Mutating a minibinder against a 4-oxalocrotonate tautomerase domain

The target is a 4-oxalocrotonate tautomerase domain-containing protein from Micrococcaceae.

Target sequence: MPHPYPQVLDVQVKDAKTKDTAISTAVQELIPEAVRSRTGISVTRRSITDFQVAVDVSVPCGEIHERVRI

Starting binder: SRMFREARRMWREVIRLVEGGKVSVRELIRLIKRFIRKAKRALREVRREIEEEPSAELEQMEFHLKEYLIFARYLLKRLRKRLAEEEAANN

A model of the two together, with the target as the first chain:
């Protein structure tokens, strides 16, 4: 039947022009799980090109918090 | 930006009301639509400020407003479906 919604997505972005679209697409994919679990979403920059977008219990529902973790 | 802070405050209130479950689906739809209008105005203001003097803070505000709008559009779609189901059940 339906697969569980994703909880973590890894996003690789090659330039600033496509960054916003790639991050927003990942956020959109995670929103159903965020709503189901009543949690928020974190966007963690791991390097210049790599981001992790995740449903994150430390983030209030409806909010998206940006982080840096090098 | 003052408009960003006002939009963020309104969004937090909308989410609180959605989670609380004491406000009708129809009223939630009205509130989210009003939020979307306010968020779009805030986004235009932030973009204008970026054109005048870019900063990391302004770019962060723009990012948040865009993501709030994606979230709000999802909730609006879900609530409209819920409203249609409720109206069908009342027949």
């Amino acid at each position: 039947m339906p697969h569980p919604y994703p909880q973590v997505l890894d996003v690789q972005v090659k330039d600033a022009k496509t960054k916003d679209t790639a991050i927003s697409t990942a956020v959109q994919e995670l929103i159903p799980e965020a709503v189901r679990s009543r949690t928020g979403i974190s966007v963690t920059r791991r390097s210049i090109t790599d981001f992790q977008v995740a449903v994150d219990v430390s983030v209030p529902c409806g909010e998206i918090h940006e982080r840096v973790r090098i | 930006s003052r408009m960003f802070r006002e939009a963020r405050r309104m969004w937090r209130e909308v989410i609180r009301l959605v989670e609380g479950g004491k406000v009708s689906v129809r009223e939630l739809i009205r509130l989210i639509k009003r939020f979307i209008r306010k968020a779009k105005r805030a986004l235009r203001e932030v973009r204008r400020e970026i054109e005048e003097e870019p900063s990391a803070e302004l770019e962060q505000m723009e990012f948040h407003l865009k993501e709030y709008l994606i979230f709000a559009r999802y909730l609006l779609k879900r609530l409209r479906k819920r409203l249609a189901e409720e109206e069908a059940a009342n027949n």

Every structure and outcome here is a computed prediction, untested at the bench.

The first trial was Y68M, in the binder's third helix, where the tyrosine only grazed target G62. The variant's predicted interaction lost strength against the incumbent (the best design so far, here the starting one). It could not be placed confidently on the target, which so marginal a contact doesn't explain.

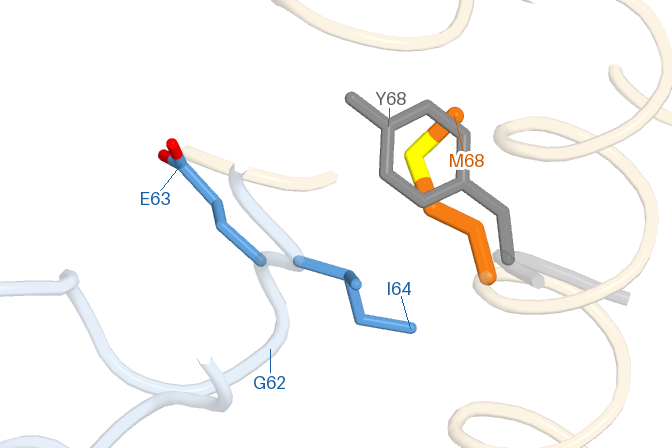
Y68M near target G62, E63 and I64, with the old side chain gray, the new one orange and target residues blue. Throughout, dashed lines are the polar contacts of just the one model drawn; the discussion ignores those that don't recur across predictions.

F63H, in the same helix, replaced a phenylalanine lying against target I23, I64 and E66. The call was that predicted binding went down. No reliable pose emerged, perhaps because histidine is too polar for a spot between isoleucines.

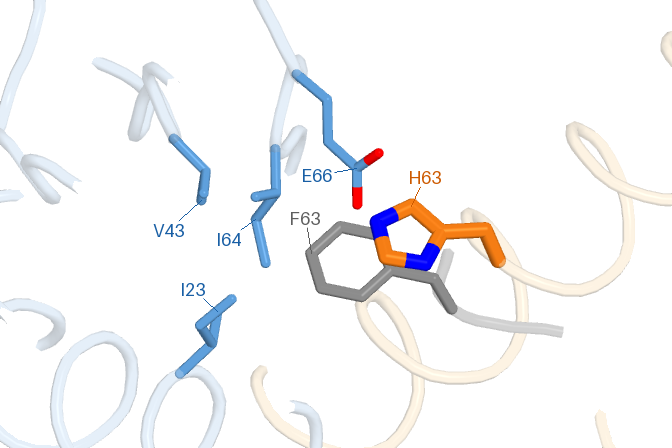
F63H with target I23, V43, I64 and E66.

F63L swapped that same ring for an aliphatic side chain. The takeaway was that modelled binding deteriorated, again without a dependable pose. Taken with the histidine result, this suggests the site wants both the size and the greasiness of phenylalanine.

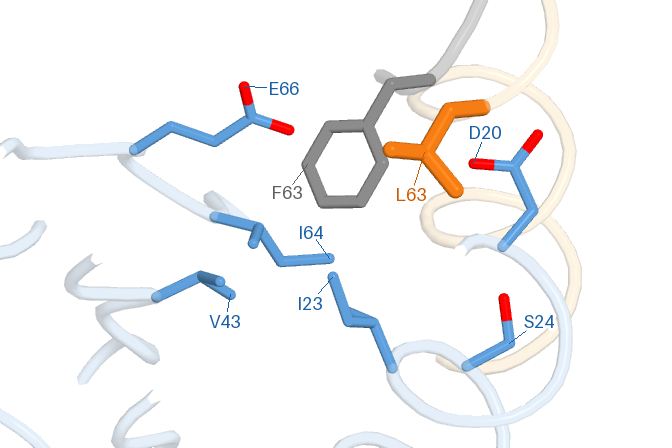
F63L with target residues including I23, I64 and E66.

Y74R changed a third-helix tyrosine that rested on target I31, P32 and V35. On this prediction, it would make binding far weaker. The binder's position became uncertain, plausibly because a flexible, charged side chain covers that nonpolar patch poorly.

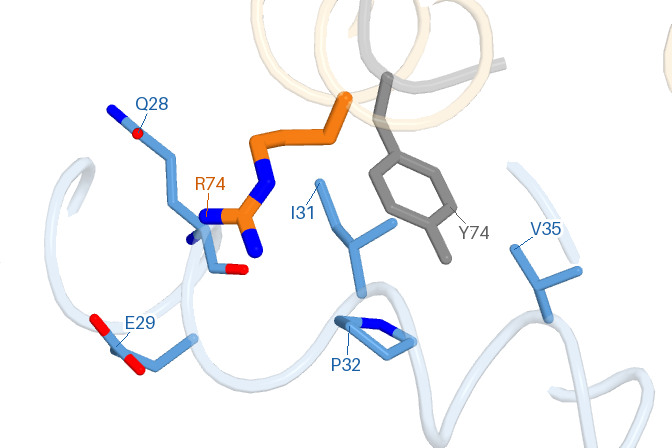
Y74R with target residues including I31, P32 and V35.

H64Q altered a third-helix histidine that just brushed target I64. Given this mutation, the model expected improved binding. The glutamine hydrogen-bonded to the backbone of target I64, a strand residue, so its amide probably reached a partner the ring could not. H64Q was carried forward.

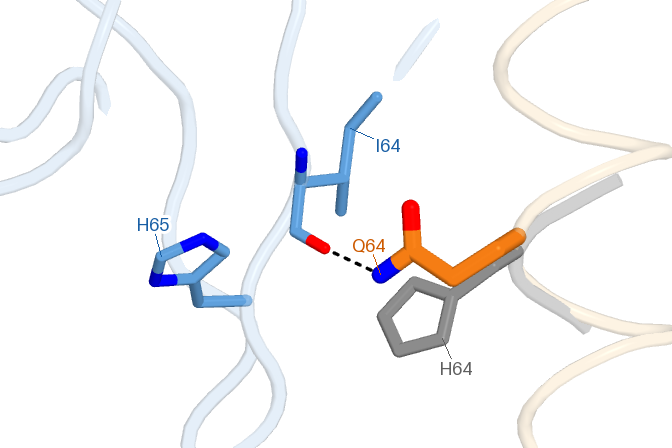
H64Q with target I64 and H65.

W11L, in the binder's first helix, replaced a tryptophan hydrogen-bonded to the backbone of target G62. Computed binding came out far weaker than for the incumbent, and no convincing pose was found. Leucine is smaller and lacks the indole NH, so it presumably could not hold that loop.

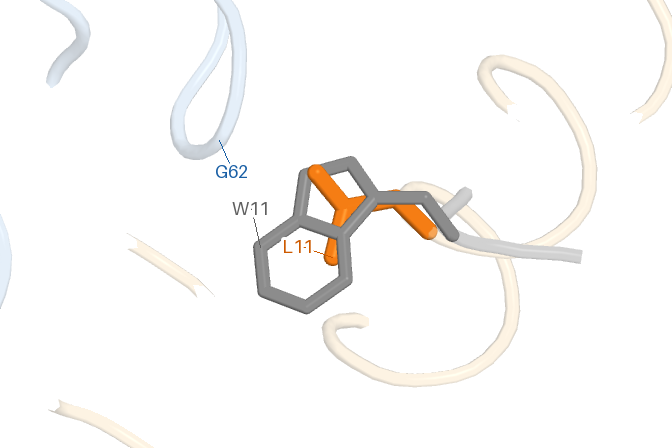
W11L beside target G62.

E67Y changed a third-helix glutamate that hydrogen-bonded to target S24 and lay against S24, V27 and I64. The predicted interaction gained strength over the incumbent. The tyrosine nestled among target V27, I31, I41, G62, E63 and I64, and binder F63 picked up target V43. Filling a largely nonpolar pocket apparently outweighed the lost hydrogen bond. E67Y joined H64Q in the incumbent.

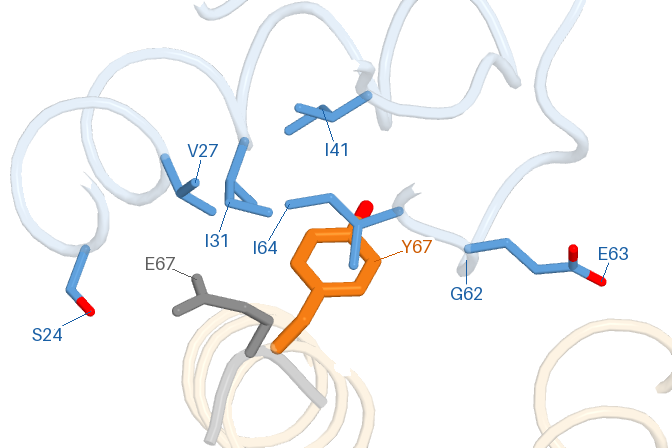
E67Y with target S24, V27, I31, I41 and G62 through I64.

F71Q, one turn along, replaced a phenylalanine touching target I31, V35, C61 and G62. The model's call was that binding fell sharply. It gave no trustworthy pose, and an amide seems a poor match for such a hydrophobic surface.

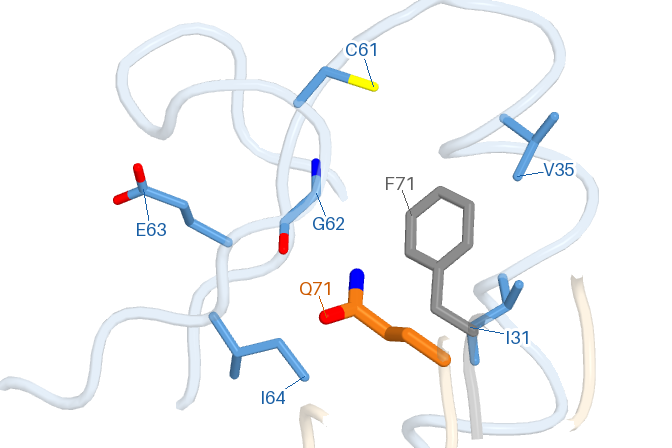
F71Q with target residues including I31, V35, C61 and G62.

F71A cut the same ring back to a methyl group. The takeaway was that predicted binding deteriorated badly, with the pose again unresolved. Being nonpolar was apparently not enough without the bulk to reach target I31 and V35.

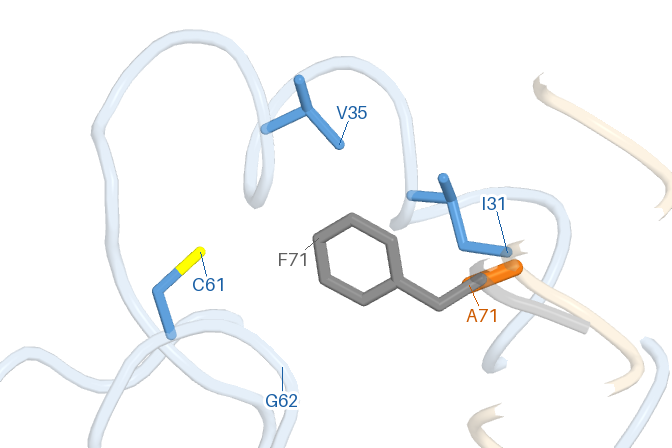
F71A with target I31, V35, C61 and G62.

K66M replaced a third-helix lysine that formed a salt bridge with target D20. On this prediction, binding would be much weaker. The complex could not be modelled with confidence. Methionine has a similar shape but no charge, so a positive group near D20 probably mattered in this design.

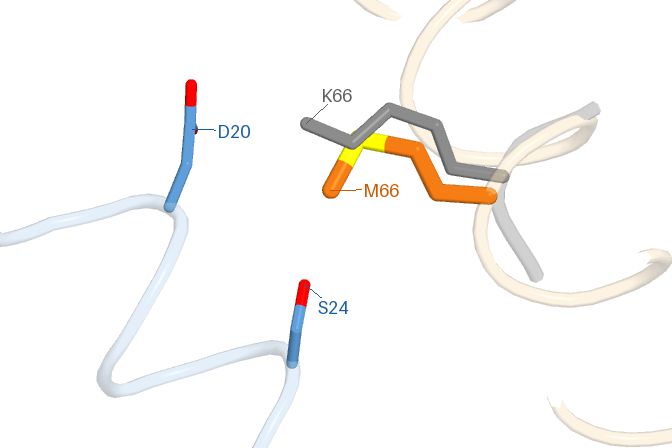
K66M with target D20 and S24.

Y67W enlarged the binder's ring in the pocket around target V27, I31, I41 and I64. The model expected greatly diminished binding and settled on no clear pose. The indole may simply have been too big for the space.

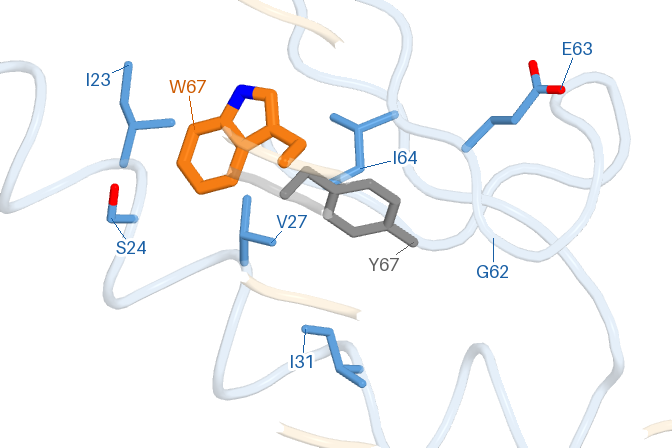
Y67W with target residues including V27, I31 and I64.

R12K changed a first-helix arginine that was salt-bridged to target E63. Computed binding came out about equal to the incumbent's. The lysine made no lasting target contact, and binder F63 lost touch with target V43, so both interactions looked dispensable. The incumbent kept R12.

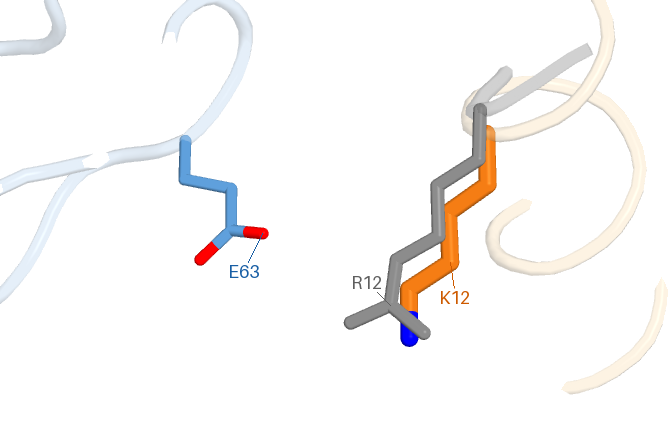
R12K beside target E63.

R12D reversed the charge of that same partner of target E63. The predicted interaction lost strength against the incumbent. Aspartate had no stable contact either, but since lysine was tolerated without one, repulsion from E63 is a likelier cause than the missing salt bridge.

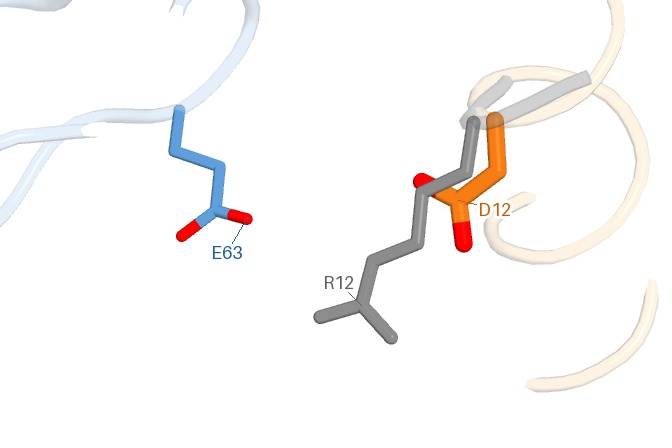
R12D beside target E63.

Q64L replaced the binder glutamine hydrogen-bonded to the backbone of target I64. The call was a steep drop in predicted binding. Leucine only skimmed I64, while binder R12 lost its salt bridge to target E63 and binder Y67 lost target I41. The backbone hydrogen bond may have helped seat the whole helix.

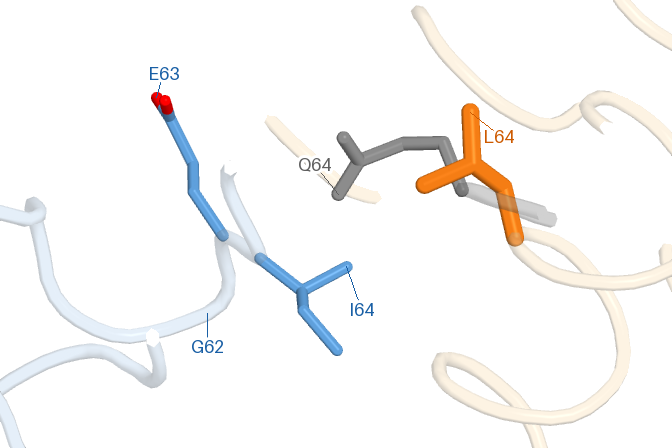
Q64L with target G62, E63 and I64.

I70Q changed a third-helix isoleucine that sat against target S24, Q28 and I31. The takeaway was that modelled binding improved greatly. The glutamine hydrogen-bonded to the backbone and side chain of target S24 and to Q28, suggesting that this polar stretch of helix prefers a polar partner. The gain came even though binder R12 and K66 lost their salt bridges to target E63 and D20. I70Q was added to the incumbent.

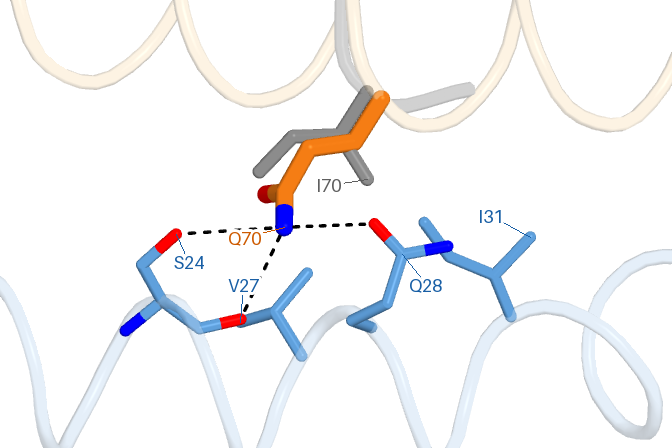
I70Q with target S24, V27, Q28 and I31.

R78L altered a third-helix arginine with no consistent target contact. On this prediction, binding would be essentially no different. The leucine only just reached target V35, probably too lightly to matter, and it was not kept.

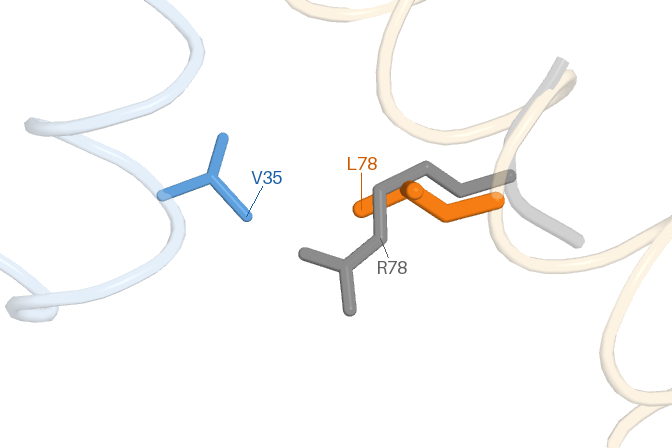
R78L beside target V35.

K66R changed the binder lysine that by now only grazed target D20. The model expected more or less unaltered binding. Arginine restored the salt bridge with D20, but binder Q70 lost a hydrogen bond to target S24, so the effects may have cancelled. K66 stayed.

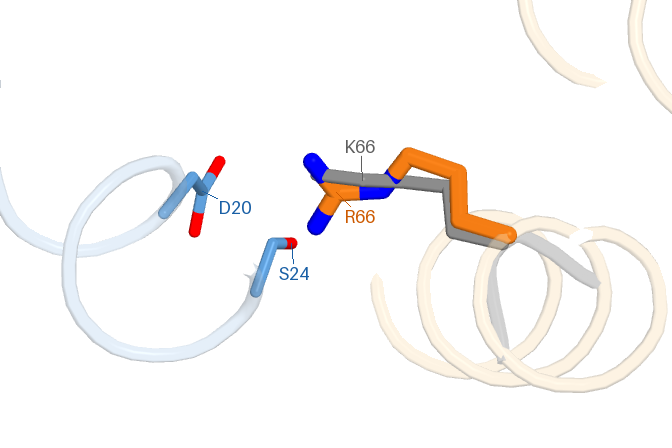
K66R with target D20 and S24.

F71K put a charge in place of the binder ring lying on target I31, V35 and G62. Computed binding came out far weaker than for the incumbent. The binder took a different pose, with the lysine forming salt bridges to target D20 and E66. As with glutamine and alanine, losing the large hydrophobic side chain was the likely problem, and the new charge pairs did not make up for it.

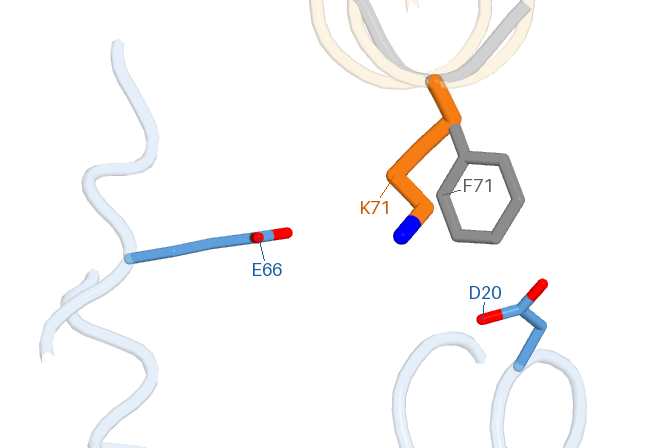
F71K with target D20 and E66, the old binder laid onto the new pose.

Y67H shrank the binder ring that filled the pocket by target V27, I31, I41 and I64 and now also hydrogen-bonded to the backbone of target E63. The predicted interaction lost strength against the incumbent. Histidine touched only target S24, V27 and I64, and binder Q70 lost a hydrogen bond to S24. Binder R12 regained its salt bridge and F71 reached target A34 and I41, but these gains did not compensate. Histidine probably underfilled a pocket that tryptophan overfilled.

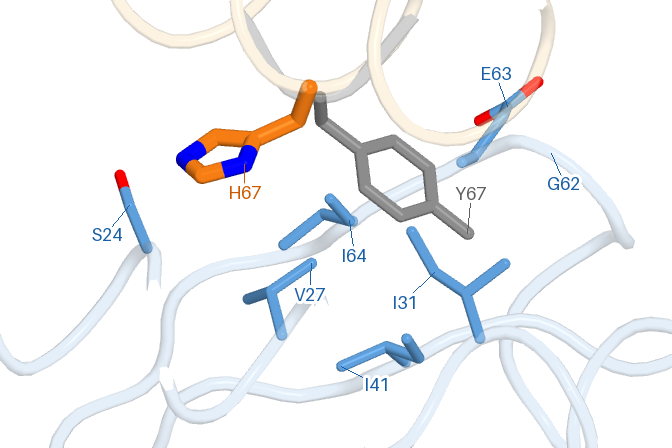
Y67H with target S24, V27, I31, I41 and G62 through I64.

The best design overall carried H64Q, E67Y and I70Q. It was predicted to bind far better than the starting binder, with a confidently modelled interface.

Final binder: SRMFREARRMWREVIRLVEGGKVSVRELIRLIKRFIRKAKRALREVRREIEEEPSAELEQMEFQLKYYLQFARYLLKRLRKRLAEEEAANN

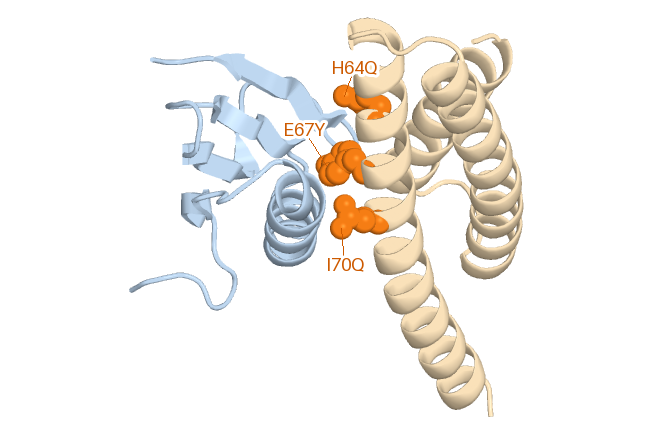
The final complex, with the target pale blue, the binder pale orange and the side chains that differ from the start as orange spheres.

For this target, the predictions favor a row of aromatic side chains along the binder's third helix: F63 against target I23 and I64, Y67 in the pocket by V27, I31 and I41, F71 on I31 and V35, and Y74 on I31, P32 and V35. Every smaller, more polar or charged replacement tried for these fared worse, as did the larger tryptophan at binder position 67.

They also favor well-placed neutral hydrogen bonds, from binder W11 and Q64 to the backbone of target G62 and I64, and from binder Q70 to target S24 and Q28. Leucine at binder position 11 or 64 gives those up and is best avoided. Individual salt bridges seemed less important, though the predictions favor keeping a positive residue at binder position 66, near target D20, and avoiding an acidic one at position 12, near target E63. Binder Y68 is worth retaining too, although its contacts don't show why.